The target is a Ruminococcus ribbon-helix-helix domain protein, the antitoxin component of a toxin-antitoxin system.

Target sequence: MRSKEEKKSITKSIKLSPLQVQQIEEKAKEKNLTFSSYMVDCAVHGNNSITPQMAVRMQELVNMVLEIADSIDSAEYIRKEELRQKAHDLDGLFTSVSPQEKYENLEQKMGLFVEGGLDLWESLK

Starting minibinder sequence: SKRLFRILFIALAILASYFMGVFDSDDEYIDATDEFFEAVKNNDDEKLEELQEYYLKKYEEYRQ

This is the structural model for those sequences.
């Protein structure tokens, strides 16, 4: 990504609590990164810390959402197909080779999922 | 079919809550999903209503 000519030429200072410093140092060491490299990597590429075990557990819940979406009559919920498509997109991310891939896209799609579910709930009240 | 939509809401809410930072650890997420799946399997409407109220409150807190 960056050549050796990509020197860091701009310095920015931030203030952190002792707890924040400790947590960031621990996470950076897990990935064999320096403190600043870890922070830049997370900010630029997004946090991708979902473990394989967690991906499986999240897939179970996504599968339940898909089963329910498939069971809902189209006449009962006009946005049913939109919800189903979003669930399939999310399932694809969890069943991909790397759950770390495109973590930024996962968070965005999950937000749309939640909004869709809330809209569904409000239509039932 | 309100039961089915309630279950759908809770499932979505648990997923969203993970990314909203509601759970302090992965084990808390796992425990929450196990509690939810058990309530669904047992047709435990009282628990499902409790879960719906809990996650609605968490979502409202997050949006504020």
């Amino acid at each position: 990504m960056r050549s050796k000519e990509e020197k860091k030429s701009i310095t920015k200072s931030i203030k952190l609590s002792p707890l924040q410093v400790q947590q960031i140092e621990e996470k950076a060491k897990e990935k064999n990164l320096t403190f600043s490299s870890y922070m830049v990597d997370c900010a630029v590429h997004g946090n991708n810390s979902i473990t394989p075990q967690m991906a499986v557990r999240m897939q179970e819940l996504v599968n339940m959402v898909l089963e329910i979406a498939d069971s809902i009559d189209s006449a009962e919920y006009i946005r049913k197909e939109e919800l189903r498509q979003k669930a399939h997109d999310l399932d694809g991310l969890f069943t991909s080779v790397s759950p770390q891939e495109k973590y930024e896209n996962l968070e965005q799609k999950m937000g749309l999922f939640v909004e869709g579910g809330l809209d569904l709930w409000e239509s039932l009240k | 079919s309100k039961r089915l939509f309630r279950i759908l809401f809770i499932a979505l809410a648990i997923l969203a809550s993970y990314f909203m930072g509601v759970f302090d650890s992965d084990d808390e997420y796992i425990d929450a999903t196990d509690e939810f799946f058990e309530a669904v399997k047992n047709n435990d409407d009282e628990k499902l209503e409790e879960l719906q109220e809990y996650y609605l409150k968490k979502y409202e807190e997050y949006r504020q």

All structures and outcomes here are computed predictions, and none is measured.

## Trial 1: F37V

The binder's Phe37, on helix 2, rests against the target's Glu60, Leu61 and Met64. With F37V, predicted affinity falls sharply, and no reliable binding arrangement emerges. Valine is also hydrophobic, but is probably too short to cover the surface the ring spans.

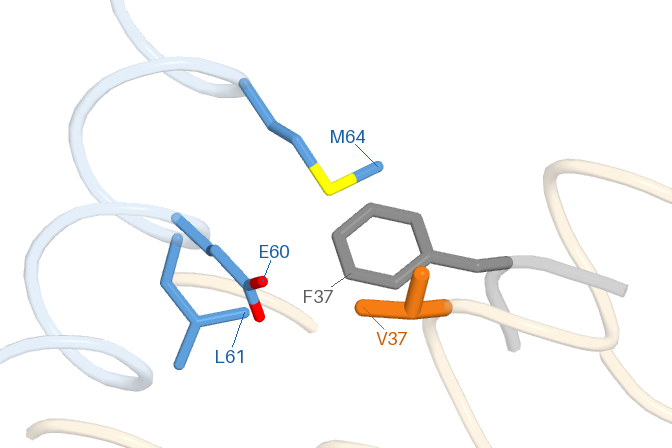
F37V beside the target's Glu60, Leu61 and Met64, with the old side chain gray, the new one orange and target residues blue. These views use one predicted model apiece and draw its polar contacts as dashes; the text goes by what most predictions agree on, which may be fewer bonds.

## Trial 2: L4A, L15R

Both substitutions lie on binder helix 1, where Leu4 touches the target's Ile68 and Leu15 sits against its Met58, Leu61 and Met110. The pair is expected to reduce affinity greatly, and the binder's placement becomes uncertain. Burying arginine's charge among nonpolar side chains is a plausible cause, though shortening Leu4 may contribute.

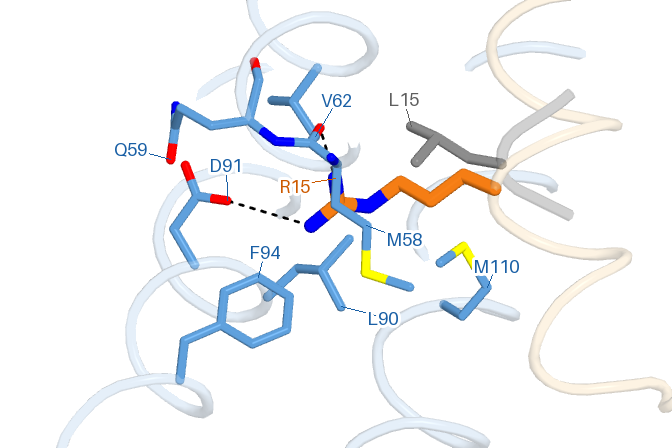
L15R with nearby target residues, including Met58, Val62 and Met110.

## Trial 3: A11W, A16N

On binder helix 1, Ala11 grazes the target's Leu61 and Val65, and Ala16 lies just within reach of its Met110 and Val114. Predicted affinity drops steeply, leaving no dependable model of the complex. Light contact need not mean spare room: tryptophan may crowd the interface, or polar asparagine may suit its hydrophobic neighbors poorly.

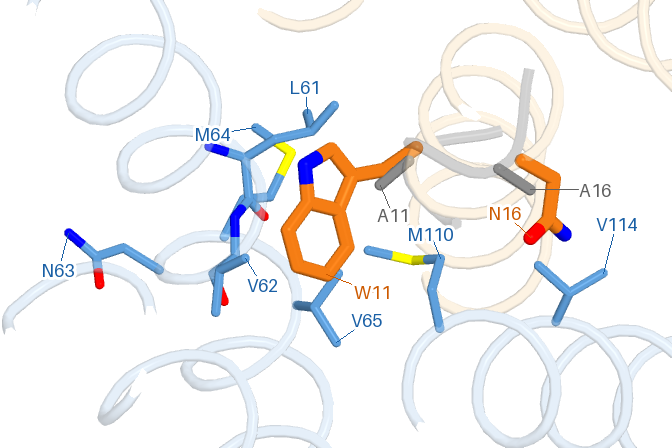
A11W and A16N laid onto the earlier design's pose, near the target's Leu61, Val65, Met110 and Val114.

## Trial 4: L4I, Q52M

The binder's Leu4 contacts the target's Ile68, while Gln52, on binder helix 3, leans on the target's Trp121. These substitutions are expected to reduce affinity severely. The complex is too uncertain to read, and the old contacts do not explain so large a loss from such mild changes.

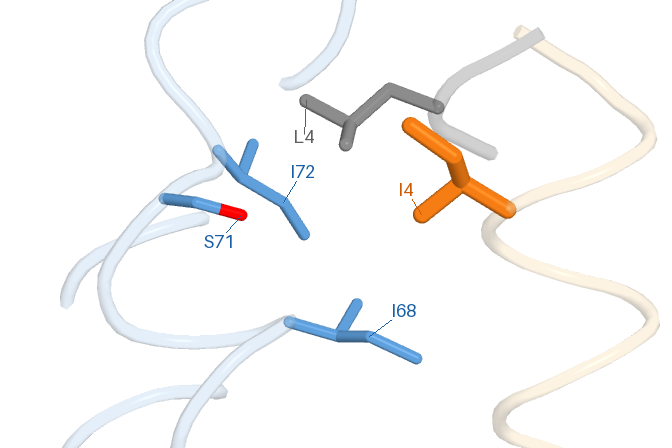
L4I beside the target's Ile68, Ser71 and Ile72.

## Trial 5: Y29L, Q52W

Tyr29, on binder helix 2, spreads across the target's Met54, Arg57, Met58 and Leu61, and the binder's Gln52 adjoins the target's Trp121. Predicted affinity falls a long way, with no trustworthy placement of the binder. Leucine may cover too little of the tyrosine's patch, or tryptophan may be too bulky at position 52.

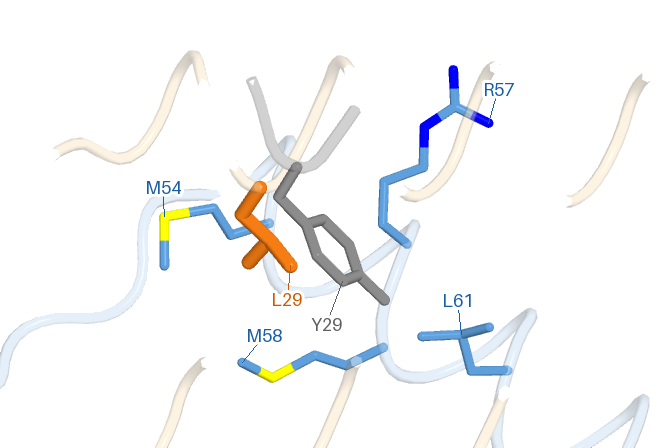
Y29L with the target's Met54, Arg57, Met58 and Leu61.

## Trial 6: F9K

Phe9, on binder helix 1, lies against the target's Leu118. F9K is expected to enhance affinity greatly, and becomes the running best.

Lys9 lies along the target's Trp121 instead. The binder's Leu12 gains the target's Val114 and Gly117, and binder Ile7 reaches target Met64. Binder Ser1 loses its hydrogen bond to target Glu76, while binder Phe5 and Arg6 leave target Leu120 and Trp121, respectively. Lysine can rest its hydrocarbon stem on a ring while keeping its charge in water, and removing the rigid phenyl group may let helix 1 seat more closely.

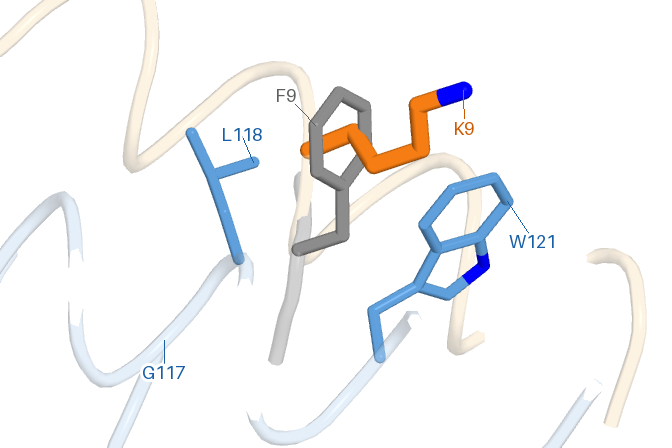
F9K beside the target's Gly117, Leu118 and Trp121.

## Trial 7: L15R, Y18M

In the running best, helix 1 sets Leu15 among the target's Met58, Leu61, Val62, Met110 and Phe113, and Tyr18 against its Ile50, Met54 and Met58. Predicted affinity plunges, and no credible complex results. This echoes trial 2 and suggests that the pocket resists arginine, although L15R again has a partner that could share the blame.

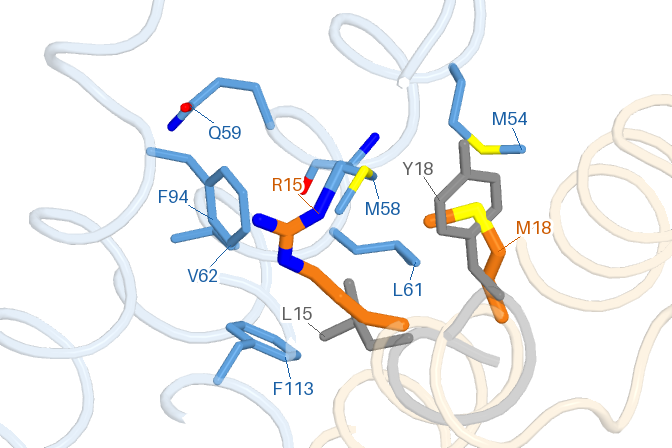
L15R and Y18M with target residues including Met54, Met58, Leu61, Val62 and Phe113.

## Trial 8: L8Y, F36Q

Leu8, on binder helix 1, meets the target's Val65 and Ile68, while Phe36, on helix 2, covers its Leu61 and Met64. Predicted affinity holds about steady, and neither substitution is kept.

Tyr8 retains the leucine's partners, adds the target's Ala69 and Gly117, and hydrogen-bonds to the Gly117 backbone. Gln36 only brushes the patch the ring covered, though binder Thr33 gains target Leu61. A gain at one site may offset a loss at the other.

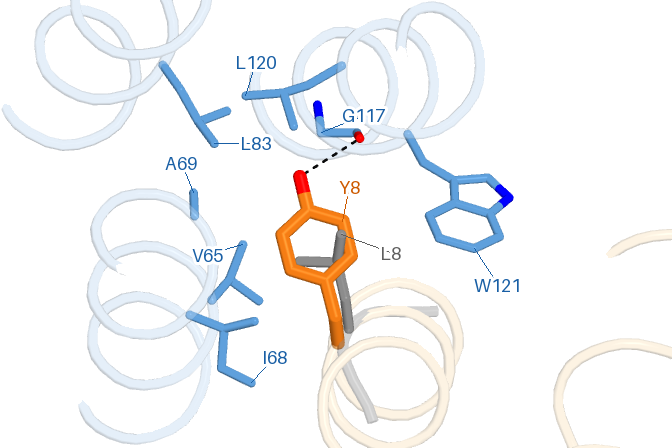
L8Y with target residues including Val65, Ile68, Ala69 and Gly117.

## Trial 9: L12E

Leu12, midway along binder helix 1, nestles among the target's Val65, Phe113, Val114, Gly117 and Leu118. L12E is expected to reduce affinity drastically, and the binder finds no well-defined position. A carboxylate is costly to strip of water, and this nonpolar pocket probably offers little in return.

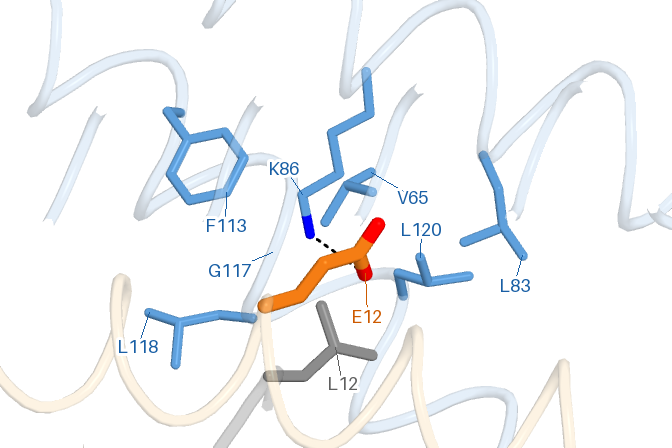
L12E with target residues including Val65, Phe113, Gly117 and Leu118.

## Trial 10: D24P, K58L

The binder's Asp24 lies in the loop after helix 1 and its Lys58 on helix 3, and neither keeps a steady hold on the target. Predicted affinity rises, so both substitutions enter the running best.

The new residues also make no lasting target contact, and binder Tyr29 loses target Met58, so the contacts do not explain the gain. Proline might stiffen the loop, or leucine might stabilize the binder's fold.

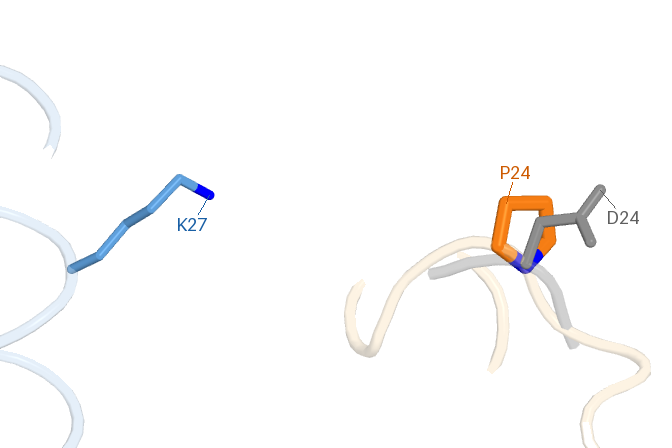
D24P, shown with the target's Lys27.

## Trial 11: L4Y, A11L, D34Y

The binder's Leu4 touches the target's Ile68, its Ala11 skims target Leu61 and Val65, and its Asp34, on helix 2, forms a salt bridge with target Arg57. Together, the substitutions are expected to reduce affinity heavily, and the modelled complex is unreliable. Tyrosine cannot replace the charge pairing, and added bulk on helix 1 may cause crowding, but the effects cannot be separated.

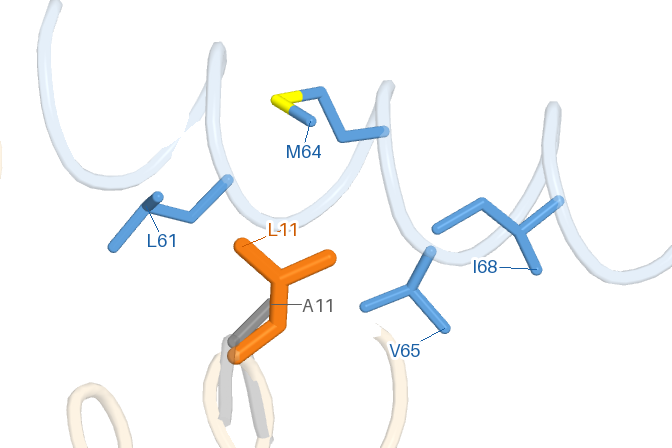
A11L with the target's Leu61, Met64, Val65 and Ile68.

## Trial 12: L12F

The binder's Leu12 still fills the pocket lined by the target's Val65, Phe113, Val114, Gly117 and Leu118. With phenylalanine there, predicted affinity falls steeply.

The binder shifts: Phe12 keeps the target's Phe113 and Gly117 but otherwise meets its Leu83, Leu120, Trp121 and Leu124. New contacts form near the start of helix 1, yet binder Phe5, Leu15 and Ala16 lose target Trp121, Met110 and Val114, respectively. Taken with L12E, this suggests the pocket needs leucine's size and shape as well as its hydrophobicity.

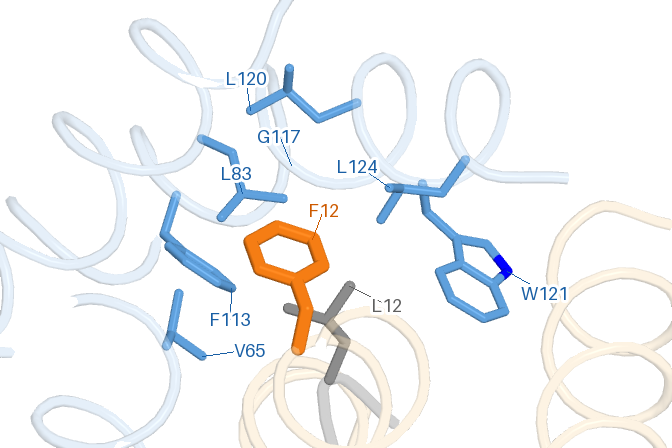
L12F with target residues including Leu83, Phe113, Leu120, Trp121 and Leu124.

## Trial 13: D26G, F37Y, Y62F

On binder helix 2, Asp26 touches the target's Met54, and Phe37 covers its Glu60, Leu61 and Met64. Tyr62, on binder helix 3, grazes target Glu107. Predicted affinity is essentially unchanged, and the running best stands.

Tyr37 stays on the target's Leu61 and Met64 and hydrogen-bonds to the Leu61 backbone, while Gly26 and Phe62 make little or no contact. Binder Tyr18 gains hydrogen bonds to the backbone of target Asn47 and Ser49, but binder Ile7 and Tyr29 lose target Met64 and Met54, respectively. Keeping a ring at position 37 may preserve the coverage that valine lacks.

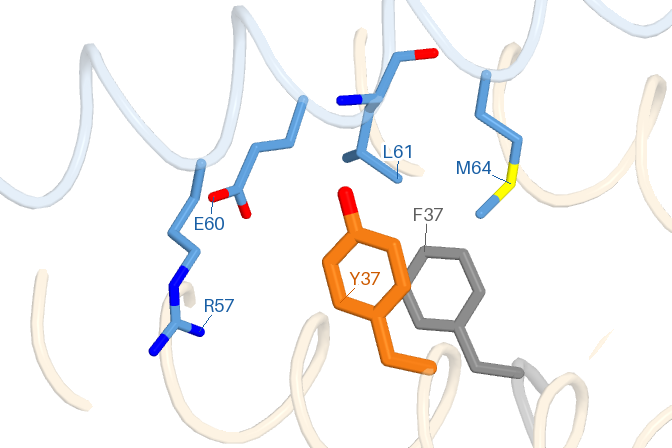
F37Y with the target's Arg57, Glu60, Leu61 and Met64.

## Trial 14: L8H, F19R, F37M

Phe19, late in binder helix 1, sits against the target's Tyr103, Leu106, Glu107 and Met110. Binder Leu8 meets target Val65 and Ile68, and binder Phe37 meets target Glu60, Leu61 and Met64. The combination is expected to reduce affinity greatly.

His8 and Met37 keep their predecessors' partners, but Arg19 abandons the ring's patch for the target's Gly111. Nearby, binder Leu15 and Tyr18 lose target Met58 and Ile50, respectively, although helix 2 gains some contact. This points to F19R, without isolating it.

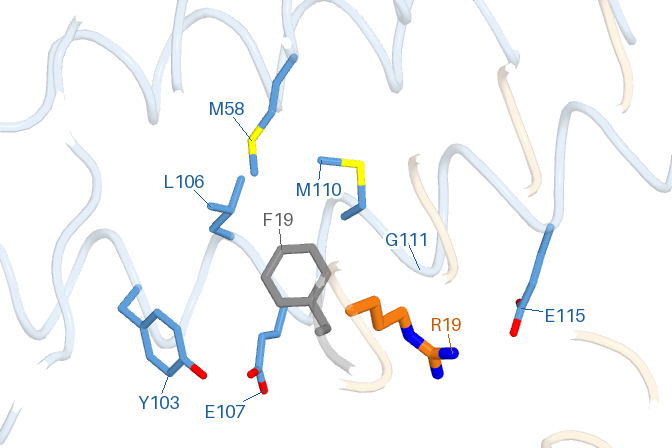
F19R with target residues including Tyr103, Leu106, Glu107, Met110 and Gly111.

## Trial 15: F5M, A13L, D26N

On binder helix 1, Phe5 contacts the target's Ile72, Trp121 and Leu124, while Ala13 has no steady target partner. The binder's Asp26 touches target Met54. This set is expected to enhance affinity, and all of it passes into the running best.

Met5 keeps the target's Trp121 and Leu124, and its backbone hydrogen-bonds to Trp121, which binder Leu8 now also reaches. Asn26 keeps target Met54 and adds a hydrogen bond to the backbone of target Ser49, while Leu13 stays clear. Binder Ile7 and Tyr59 lose target Met64 and Val114, respectively. A closer fit around the tryptophan or the amide's new bond could account for the gain.

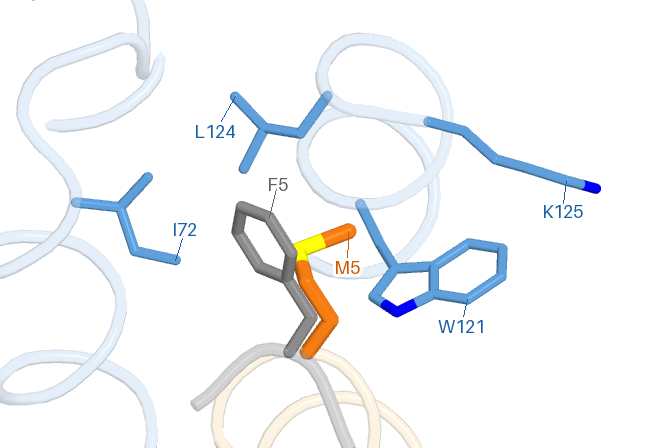
F5M with the target's Ile72, Trp121, Leu124 and Lys125.

## Trial 16: M5F, K9F, P24E

The binder's Met5 and Lys9 both rest on the target's Trp121, with Met5 also touching its Leu124, and binder Pro24 has no steady target contact. Predicted affinity collapses, and the binding arrangement is left unresolved. Restoring Phe9 undoes the substitution favored in trial 6, making it the likeliest cause, though the other changes may add to the loss.

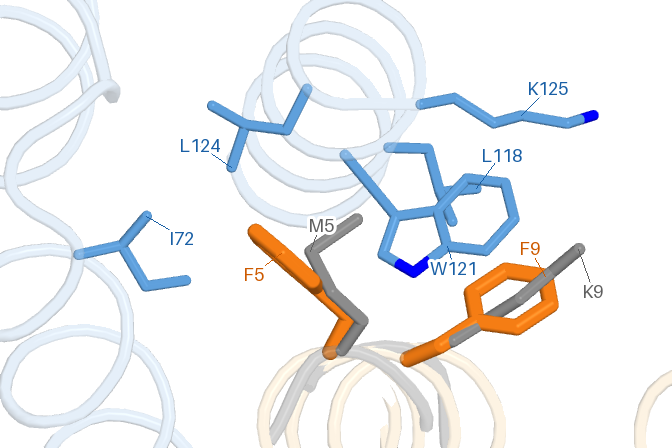
M5F and K9F laid onto the earlier design's pose, near the target's Leu118, Trp121 and Leu124.

## Trial 17: L8I, L15A, F37K

The binder's Leu8 touches the target's Val65, Ile68 and Trp121, and its Leu15 fills the pocket of target Met58, Leu61, Val62, Met110 and Phe113. Binder Phe37 spans target Arg57, Glu60, Leu61 and Met64. Predicted affinity falls sharply.

Ile8 holds only the target's Ile68, and Ala15 hardly reaches the pocket walls. Lys37 forms a salt bridge with target Glu60 but lies near the like charge of target Arg57. Binder Ala16 and Phe19 also lose target Val114 and Tyr103, respectively. The salt bridge probably cannot repay so much lost hydrophobic contact.

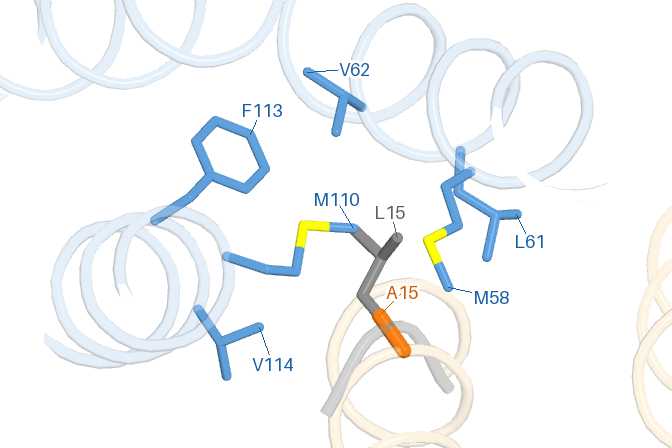
L15A with target residues including Met58, Leu61, Val62, Met110 and Phe113.

## What the predictions favor

The overall best is the design from trial 15, which carries F5M, F9K, A13L, D24P, D26N and K58L and has far higher predicted affinity than the start.

Final sequence: SKRLMRILKIALLILASYFMGVFPSNDEYIDATDEFFEAVKNNDDEKLEELQEYYLKLYEEYRQ

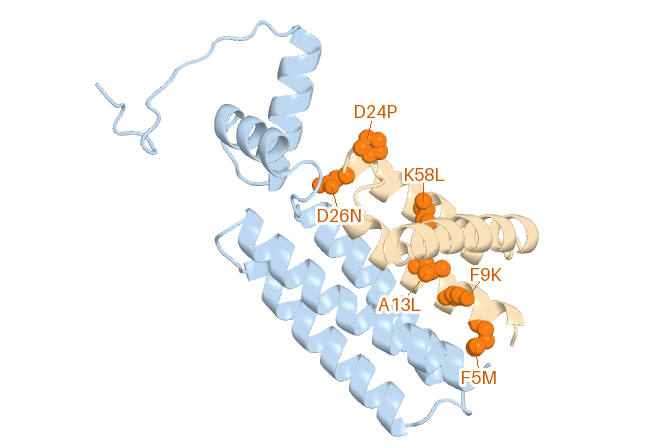
The whole final complex, with the target pale blue, the binder pale orange and side chains that differ from the start as orange spheres.

The predictions favor a closely fitted hydrophobic face on binder helix 1. Leucine suits position 12, between the target's Val65 and Phe113, where glutamate and phenylalanine each sharply reduce predicted affinity. Evidence from combined substitutions supports Leu15 near the target's Met58 and Met110, aromatic residues at binder positions 18 and 19, and small ones at 11 and 16. Position 8 appears to accept tyrosine as well as leucine.

Beside the target's Trp121, the clearest preference is lysine over phenylalanine at binder position 9, with flexible Met5 a less certain benefit.

On binder helix 2, the predictions favor an aromatic ring at position 37 over the target's Leu61 and Met64. The best design also pairs Asp34 with target Arg57 and Asn26 with the backbone of target Ser49, though neither is tested alone. The changes to avoid are charges in the hydrophobic pockets, extra bulk where the fit is already close, and shorter side chains at the main anchors.